Substitutions in a minibinder against ribonuclease VapC

The target is the bacterial ribonuclease VapC: MSFVLDASVVVAWLLDDEDDPVARAVLERLASEAALVPQAWHVEVRSALLGAERRGRLQPAQADDCLGRARELPVQTDSSPDLDRAFALARARRLSVYDALYLELALRTGTPLATLDRALTGAARAESVGLVRGSTSPDSA

The starting binder has 80 residues: MRRLTPNEKFYFKFATGQAARRGLKKGYSAEEVERRLEAIKDGLIAKASRNEPVSDEDVEAARALVRRVKEEFKRAKRRQ

Backbone model:
Amino acid sequence: MSFVLDASVVVAWLLDDEDDPVARAVLERLASEAALVPQAWHVEVRSALLGAERRGRLQPAQADDCLGRARELPVQTDSSPDLDRAFALARARRLSVYDALYLELALRTGTPLATLDRALTGAARAESVGLVRGSTSPDSA
Amino acid sequence: MRRLTPNEKFYFKFATGQAARRGLKKGYSAEEVERRLEAIKDGLIAKASRNEPVSDEDVEAARALVRRVKEEFKRAKRRQ
């Protein structure tokens, strides 16, 4: 079993406590399922951590620690995106091409998408891509 | 009996770290946090570091314990 992992979920794990039920459920699934990411994911995580540092939410040492933890995530990085399909998806669903890369990967691999981003959630539904859902039970996580 | 997978090893390391940070944020001492996570650290994580076999039952008990500690700290009122 696998799922496509959006950077928004990882940022939630690294910067906040785990109150979001989707973010909690995704972390639980990672214990037994493969996380697939586009190449841009690595850039997005670093960009988010640096942004948090620049806004004063993280001290430099804290940002370094978060990056170290992100680096240890057992992700499988996609090396062969269909960029023309991603462009068409971005146009059709009014996404950035970067966001559309997640949707393209999910469609090509036939896997659900894990995201906290509302625009990407809406686009996934429009394309009939499954979404990883949150758990409401502490014992089911 | 089996070995922990790389994903399981990552999960337990990451999840116990999250639980610990949540407890410290709520004002629990490092000792209080360690006591709550001791069974996982001295049991499953220690076995994983020695590449020793574990049962599925042991893994599920450790997952349940991490979830319970996270929930305890989430529900706790902030300490002074």

The structures and binding outcomes described here are all predictions, with no experimental measurement behind them.

Step 1. G17E is predicted to leave binding to the target essentially unchanged. Gly17, in the binder's first helix, has no steady contact with the target, whereas the glutamate forms a salt bridge with target Arg69. The charges suit each other, but the cost of drawing both out of water may cancel the benefit. The starting design remains the parent sequence.

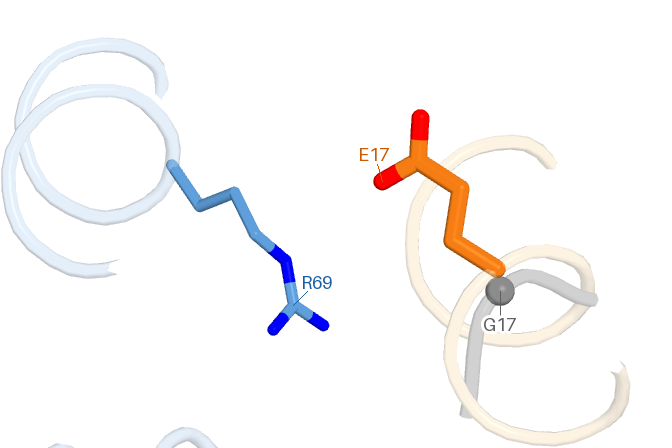
G17E beside target Arg69, with the old side chain in gray, the new one in orange and the target in blue. These views use one predicted model apiece and draw its polar contacts as dashes; the text goes by what most predictions agree on, which may be fewer bonds.

Step 2. All told, the Q18V, R21E and R63N variant is expected to bind the target far more weakly. In the parent sequence, Arg63 in helix 3 holds target Glu28 by a salt bridge and a hydrogen bond to its backbone. Binder Arg21 lies against target Arg69 despite their like charges, and binder Gln18 only grazes the target. Asparagine cannot keep the salt bridge, which may matter, but the variant cannot be placed reliably and no single substitution can be blamed. None is kept.

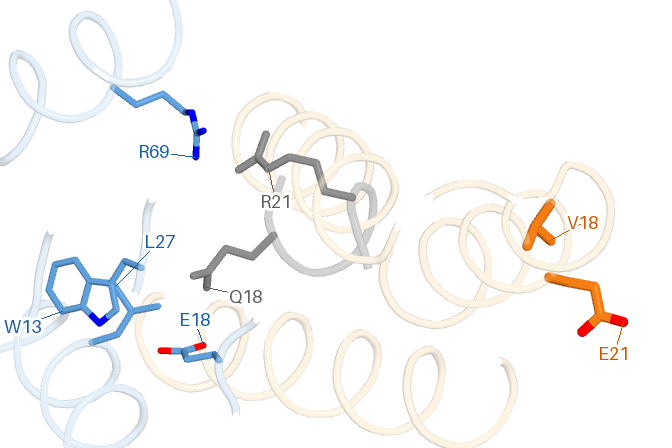
R21E and Q18V laid onto the parent's pose, with target Trp13, Glu18, Leu27 and Arg69.

Step 3. For the F14Y variant, predicted binding to the target deteriorates sharply. Binder Phe14, in helix 1, rests on a hydrophobic patch formed by target Trp13, Leu14 and Leu27. Tyrosine keeps Trp13 and Leu27 but gives up Leu14, instead touching target Arg69 and hydrogen bonding to it. The hydroxyl may draw the ring out of its nonpolar seat, at a cost the new bond does not repay. Phe14 stays.

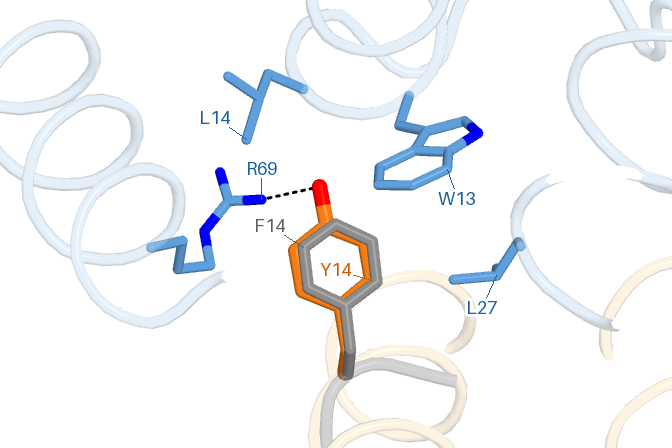
F14Y among target Trp13, Leu14, Leu27 and Arg69.

Step 4. The N7K, Y11W and R67F mutant should, by prediction, bind the target far less avidly than the parent sequence. In helix 1, binder Asn7 hydrogen bonds to the backbone of target Leu30 and Glu33, while binder Tyr11 covers target Leu27, Glu28 and Ala31 and hydrogen bonds to Glu28. Binder Arg67, in helix 3, forms a salt bridge with the same glutamate. The mutant has no dependable binding mode, plausibly because it disturbs all three polar attachments at once, and it is dropped.

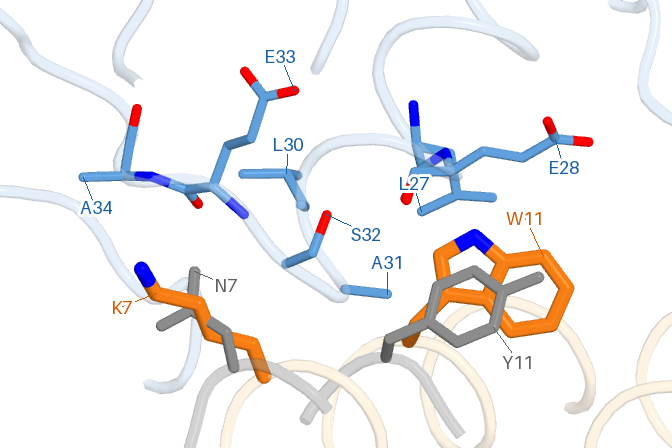
N7K and Y11W with target Leu27, Glu28 and the stretch from Leu30 to Ala34.

Step 5. Under Q18Y, R22H and R67S, computed binding to the target is much worse. Binder Gln18 and Arg22 make only glancing contacts, the latter with target Glu18 and Asp19. Histidine removes most of the positive charge near that acidic loop, and serine cannot replace the salt bridge from binder Arg67 to target Glu28. Either loss, or the bulk of the tyrosine, could contribute, but the modelled complex is too uncertain to say. The parent sequence stands.

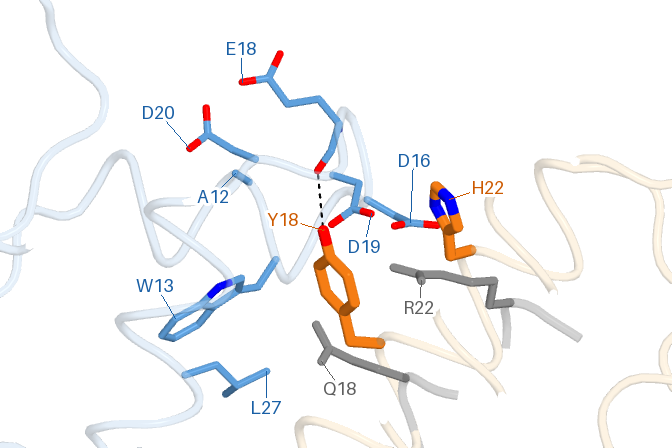
Q18Y and R22H near target Trp13, Asp16, Glu18, Asp19 and Leu27.

Step 6. Where F10Y is made, this binder's predicted affinity slips. Binder Phe10, in helix 1, sits against target Leu30, Glu72, Leu73 and Pro74. Tyrosine keeps these neighbours and adds a hydrogen bond to the backbone of target Arg69, while binder Tyr11 loses its bond to target Glu28. Accommodating a hydroxyl in this largely nonpolar site seems to cost more than it returns, and Phe10 is retained.

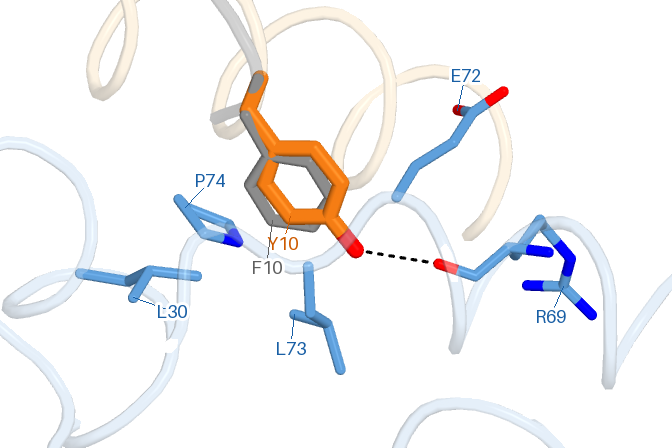
F10Y with target Leu30, Arg69, Glu72, Leu73 and Pro74.

Step 7. K70R weakens modelled binding to the target. Binder Lys70, in helix 3, just brushes target Leu27, and the arginine finds no lasting contact. Elsewhere, binder Asn7 comes away from target Pro74. The charge is conserved, and these small differences do not clearly explain the result. Lys70 stays.

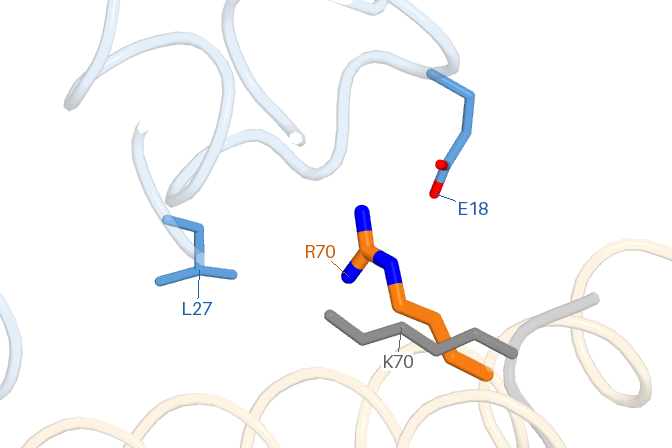
K70R with target Glu18 and Leu27.

Step 8. Taken together, F10L, Y11P and E71T are predicted to make binding far weaker. Binder Glu71, in helix 3, hardly reaches the target, but binder Phe10 and Tyr11 supply rings that cover the surface around target Leu27, Leu30 and Ala31. Both rings are lost, and proline also tends to break a helix. Damage to helix 1 is therefore a reasonable guess, although there is no trustworthy pose to confirm it. The variant is set aside.

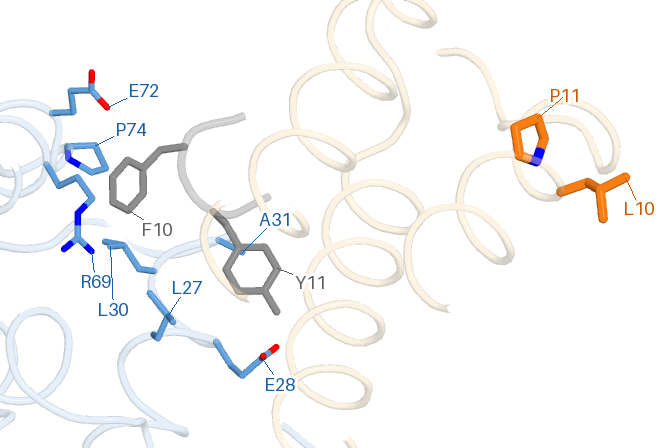
F10L and Y11P laid onto the parent's pose, with target Leu27, Glu28, Leu30, Ala31, Glu72 and Pro74.

Step 9. For the R21T, K70V and R75M variant, binding to the target is expected to deteriorate. Binder Thr21 loses the arginine's packing against target Arg69 and only skims target Asp16. In helix 3, binder Val70 and Met75 lose faint contacts with target Leu27 and Pro138, respectively. Each substitution removes a positive charge from a binder facing a fairly acidic site, which may be the shared cost. None is carried forward.

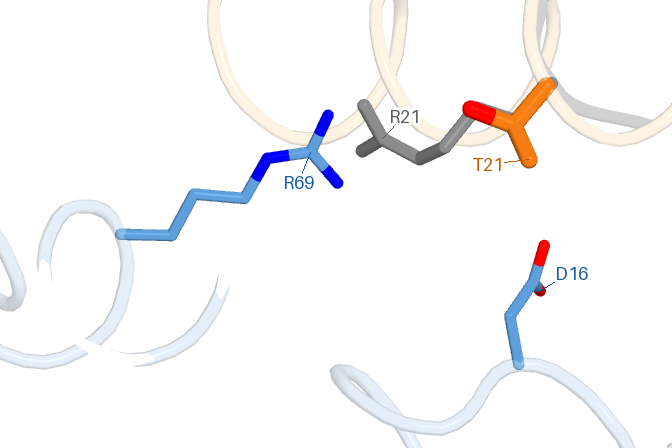
R21T with target Asp16 and Arg69.

Step 10. The F10I mutant is predicted to bind the target far less avidly than the parent sequence. Binder Phe10 spans target Leu30, Leu73 and Pro74, and with isoleucine there no convincing complex emerges. Isoleucine is hydrophobic too, but it is shorter and branches next to the backbone. Together with F10Y, this suggests that the site needs a flat, wholly nonpolar ring. Phe10 remains.

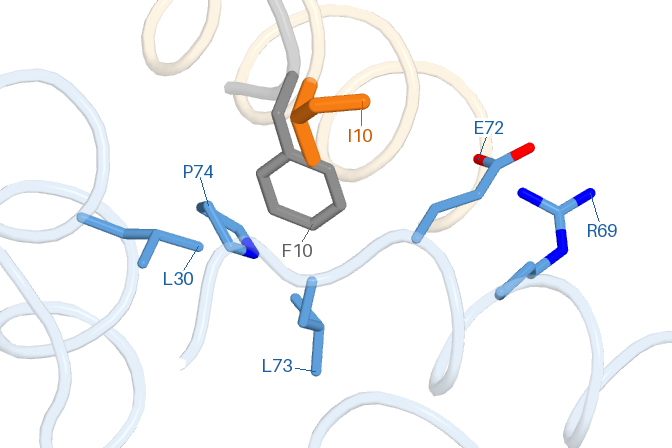
F10I with target Leu30, Arg69, Glu72, Leu73 and Pro74.

Step 11. Under F14W, predicted binding to the target is worse. Tryptophan keeps the contacts with target Trp13, Leu14 and Leu27 and also reaches target Arg69. Its neighbours in the binder lose out, however: Phe10 leaves target Leu30, Tyr11 loses its hydrogen bond to target Glu28, and Lys13 loses its salt bridge to target Glu72. The larger ring probably unsettles the fit along helix 1, and it is not kept.

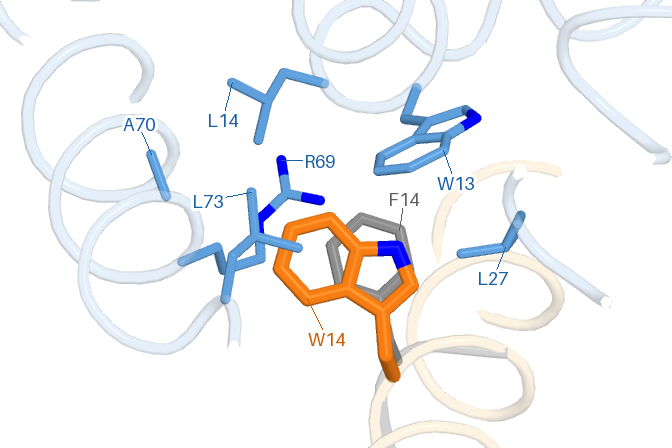
F14W among target Trp13, Leu14, Leu27, Arg69, Ala70 and Leu73.

Step 12. Where N7L, Y11K and K70H are made, computed affinity falls steeply. Leucine cannot supply the side-chain hydrogen bonds that binder Asn7 offers the target backbone. Lysine replaces the ring lying over target Leu27 and Ala31 with a flexible, charged chain, and binder position 70 has already proved sensitive. The variant's placement is unreliable, so these effects cannot be separated. The parent sequence is unchanged.

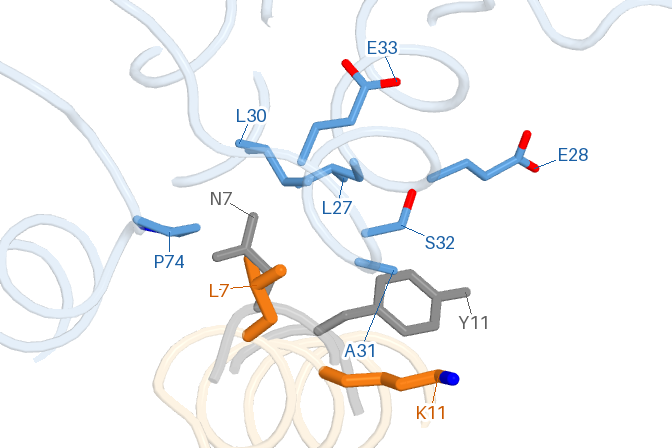
N7L and Y11K with target Leu27, Glu28, Leu30, Ala31, Glu33 and Pro74.

Step 13. N51D strengthens predicted binding to the target. Position 51 lies in a binder loop, and neither residue there has a steady target contact. The pose shifts nonetheless, and binder Arg22 gains a salt bridge with target Asp19. Binder Asn7 loses its bond to the backbone of target Glu33, and target Glu28 loses its hydrogen bond with binder Tyr11 and its salt bridge with binder Arg63. The contacts do not readily explain the gain, which may arise indirectly through the loop. N51D enters the parent sequence.

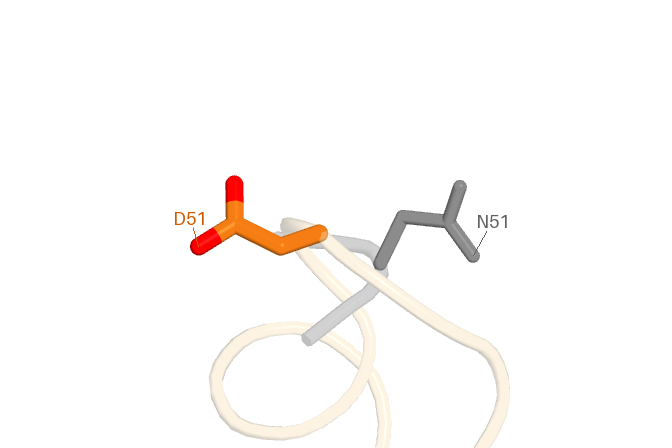
N51D, with the old binder laid onto the new pose and no target residue near enough to draw.

Step 14. All told, the R36I variant is modelled as binding the target far more weakly. Binder Arg36, in helix 2, only grazes Ala141 at the target's C terminus, and isoleucine makes no steady contact. Binder Asn7 even regains its bond to the backbone of target Glu33, so the interface does not account for the drop. The arginine may matter to the binder's fold or overall charge, and it stays.

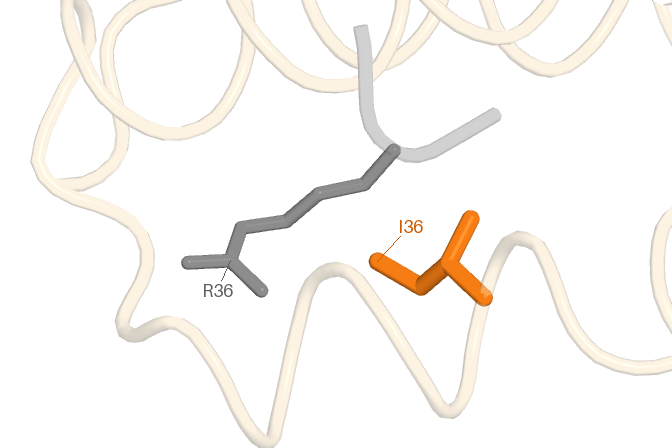
R36I, with the old binder laid onto the new pose and no target residue within drawing range.

Step 15. For the E8M, Y11F and F14M variant, predicted binding deteriorates greatly. All three sit in helix 1 of the parent sequence, where Glu8 touches target Ala31, Tyr11 covers target Leu27, Glu28 and Ala31, and Phe14 meets target Trp13, Leu14, Leu27 and Leu73. The variant settles into no credible pose. Given the earlier results at position 14, exchanging its ring for flexible methionine is a likely contributor, though it is not tested alone. All three are dropped.

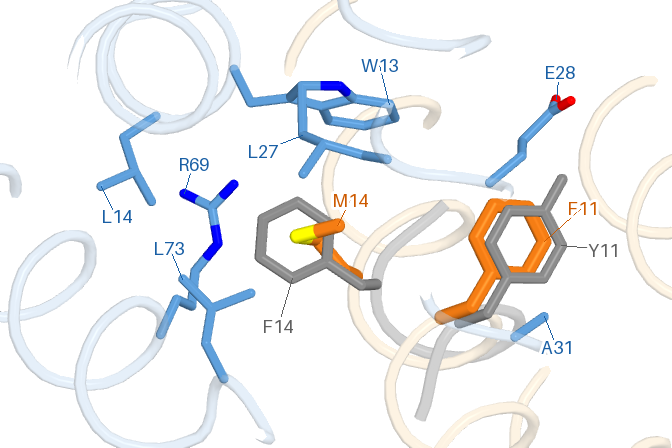
F14M and Y11F with target Trp13, Leu14, Leu27, Glu28, Ala31 and Leu73.

Step 16. The F12L, G17E and E60A mutant is expected to bind the target more avidly than the parent sequence. Binder positions 12, in helix 1, and 60, in helix 3, have no steady target contact before or after. Binder Glu17 forms a salt bridge with target Arg69, although it also approaches the like charge of target Glu72. Binder Phe14 gains packing and a backbone hydrogen bond with that arginine, and binder Asn7 recovers its bond to the backbone of target Glu33. Because G17E alone is neutral in step 1, the gain may depend on its companions or on the N51D background. All three join the parent sequence.

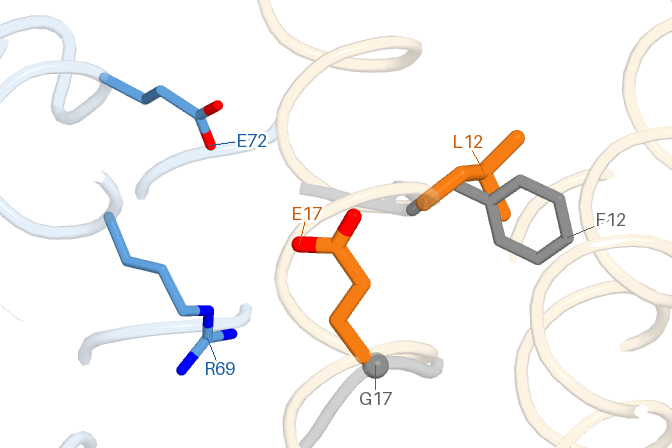
G17E and F12L with target Arg69 and Glu72.

Step 17. Under R22A, modelled binding to the target is worse. Binder Arg22, in helix 1, now lies against Asp17 in the target's acidic loop, which alanine scarcely reaches. The long, positive side chain probably contributes both packing and attraction to the run of carboxylates from target Asp16 to Asp19. Arg22 is retained.

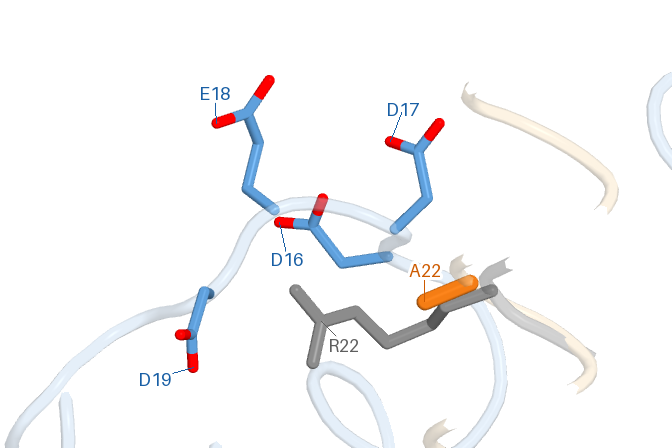
R22A beside target Asp16, Asp17, Glu18 and Asp19.

Step 18. Where Q18L is made, this binder's predicted affinity is roughly preserved. In the current parent sequence, Gln18 in helix 1 hydrogen bonds to the backbone of target Trp13. Leucine rests against that residue instead, while binder Lys26 loses contact with target Asp17. Nonpolar packing appears to make up for what is lost without surpassing it, so Gln18 stays.

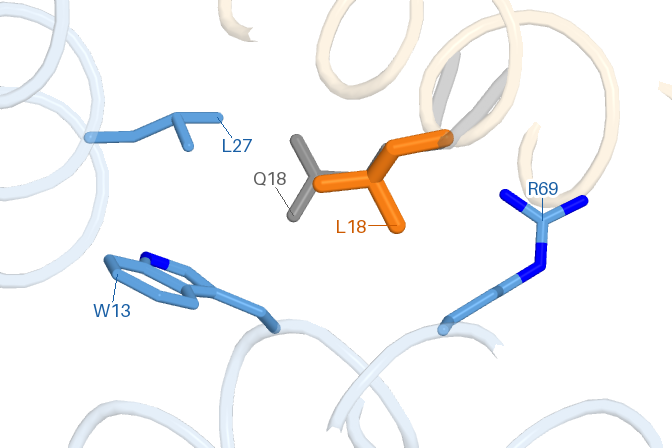
Q18L with target Trp13, Leu27 and Arg69.

Step 19. N7R is predicted to weaken binding to the target. Binder Asn7 touches target Ala31 and hydrogen bonds to the backbone of both Leu30 and Glu33. Arginine spreads along the target from Ala31 to Ala34 and keeps the Glu33 bond, but loses the one to Leu30. A short amide that bridges both backbone sites seems to be worth more than broader contact from a flexible chain. Asn7 is kept.

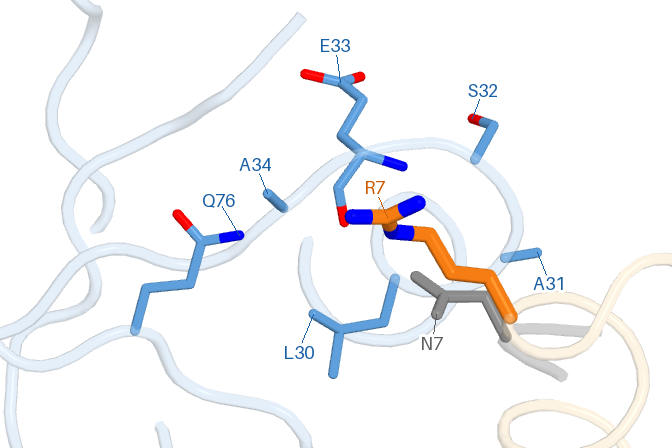
N7R with target Leu30, Ala31, Ser32, Glu33 and Ala34.

The best design overall comes from step 16 and carries F12L, G17E, N51D and E60A. It is predicted to bind far better than the starting design, and its interface is modelled with confidence.

Its sequence is: MRRLTPNEKFYLKFATEQAARRGLKKGYSAEEVERRLEAIKDGLIAKASRDEPVSDEDVAAARALVRRVKEEFKRAKRRQ

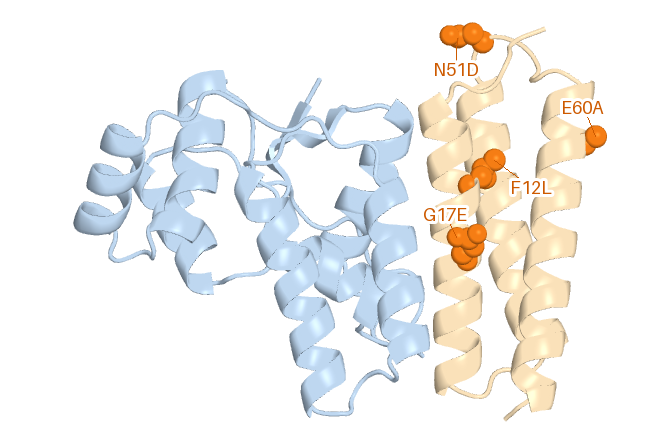
The whole final complex, with the target in pale blue, the binder in pale orange and the side chains that differ from the start as orange spheres.

The predictions favor a binder that engages this target through helix 1, with an aromatic core at positions 10, 11 and 14. Binder Phe10 covers target Leu30, Leu73 and Pro74, and binder Phe14 covers target Trp13, Leu27, Arg69 and Leu73. Phenylalanine outperforms every single replacement tried at either position, even those that add a hydrogen bond. Binder Tyr11 lies over target Leu27, Glu28 and Ala31 and is prudent to keep, although it is only ever changed alongside other residues. At binder position 7, the short amide of asparagine suits the target's exposed backbone.

Around that core, the favored design pairs charges: binder Lys13 with target Glu72, binder Glu17 with target Arg69, and binder Arg21 with target Asp65, while binder Arg22, Lys25 and Lys26 gather at target Asp17. Binder position 18 accepts glutamine or leucine. Away from the interface, the predictions favor Asp51, Arg36 and Lys70 in the binder, for reasons the contacts leave open. They argue against adding a hydroxyl to either phenylalanine, placing isoleucine at position 10, enlarging the side chain at 7 or 14, and removing the positive charge that faces the target's acidic loop.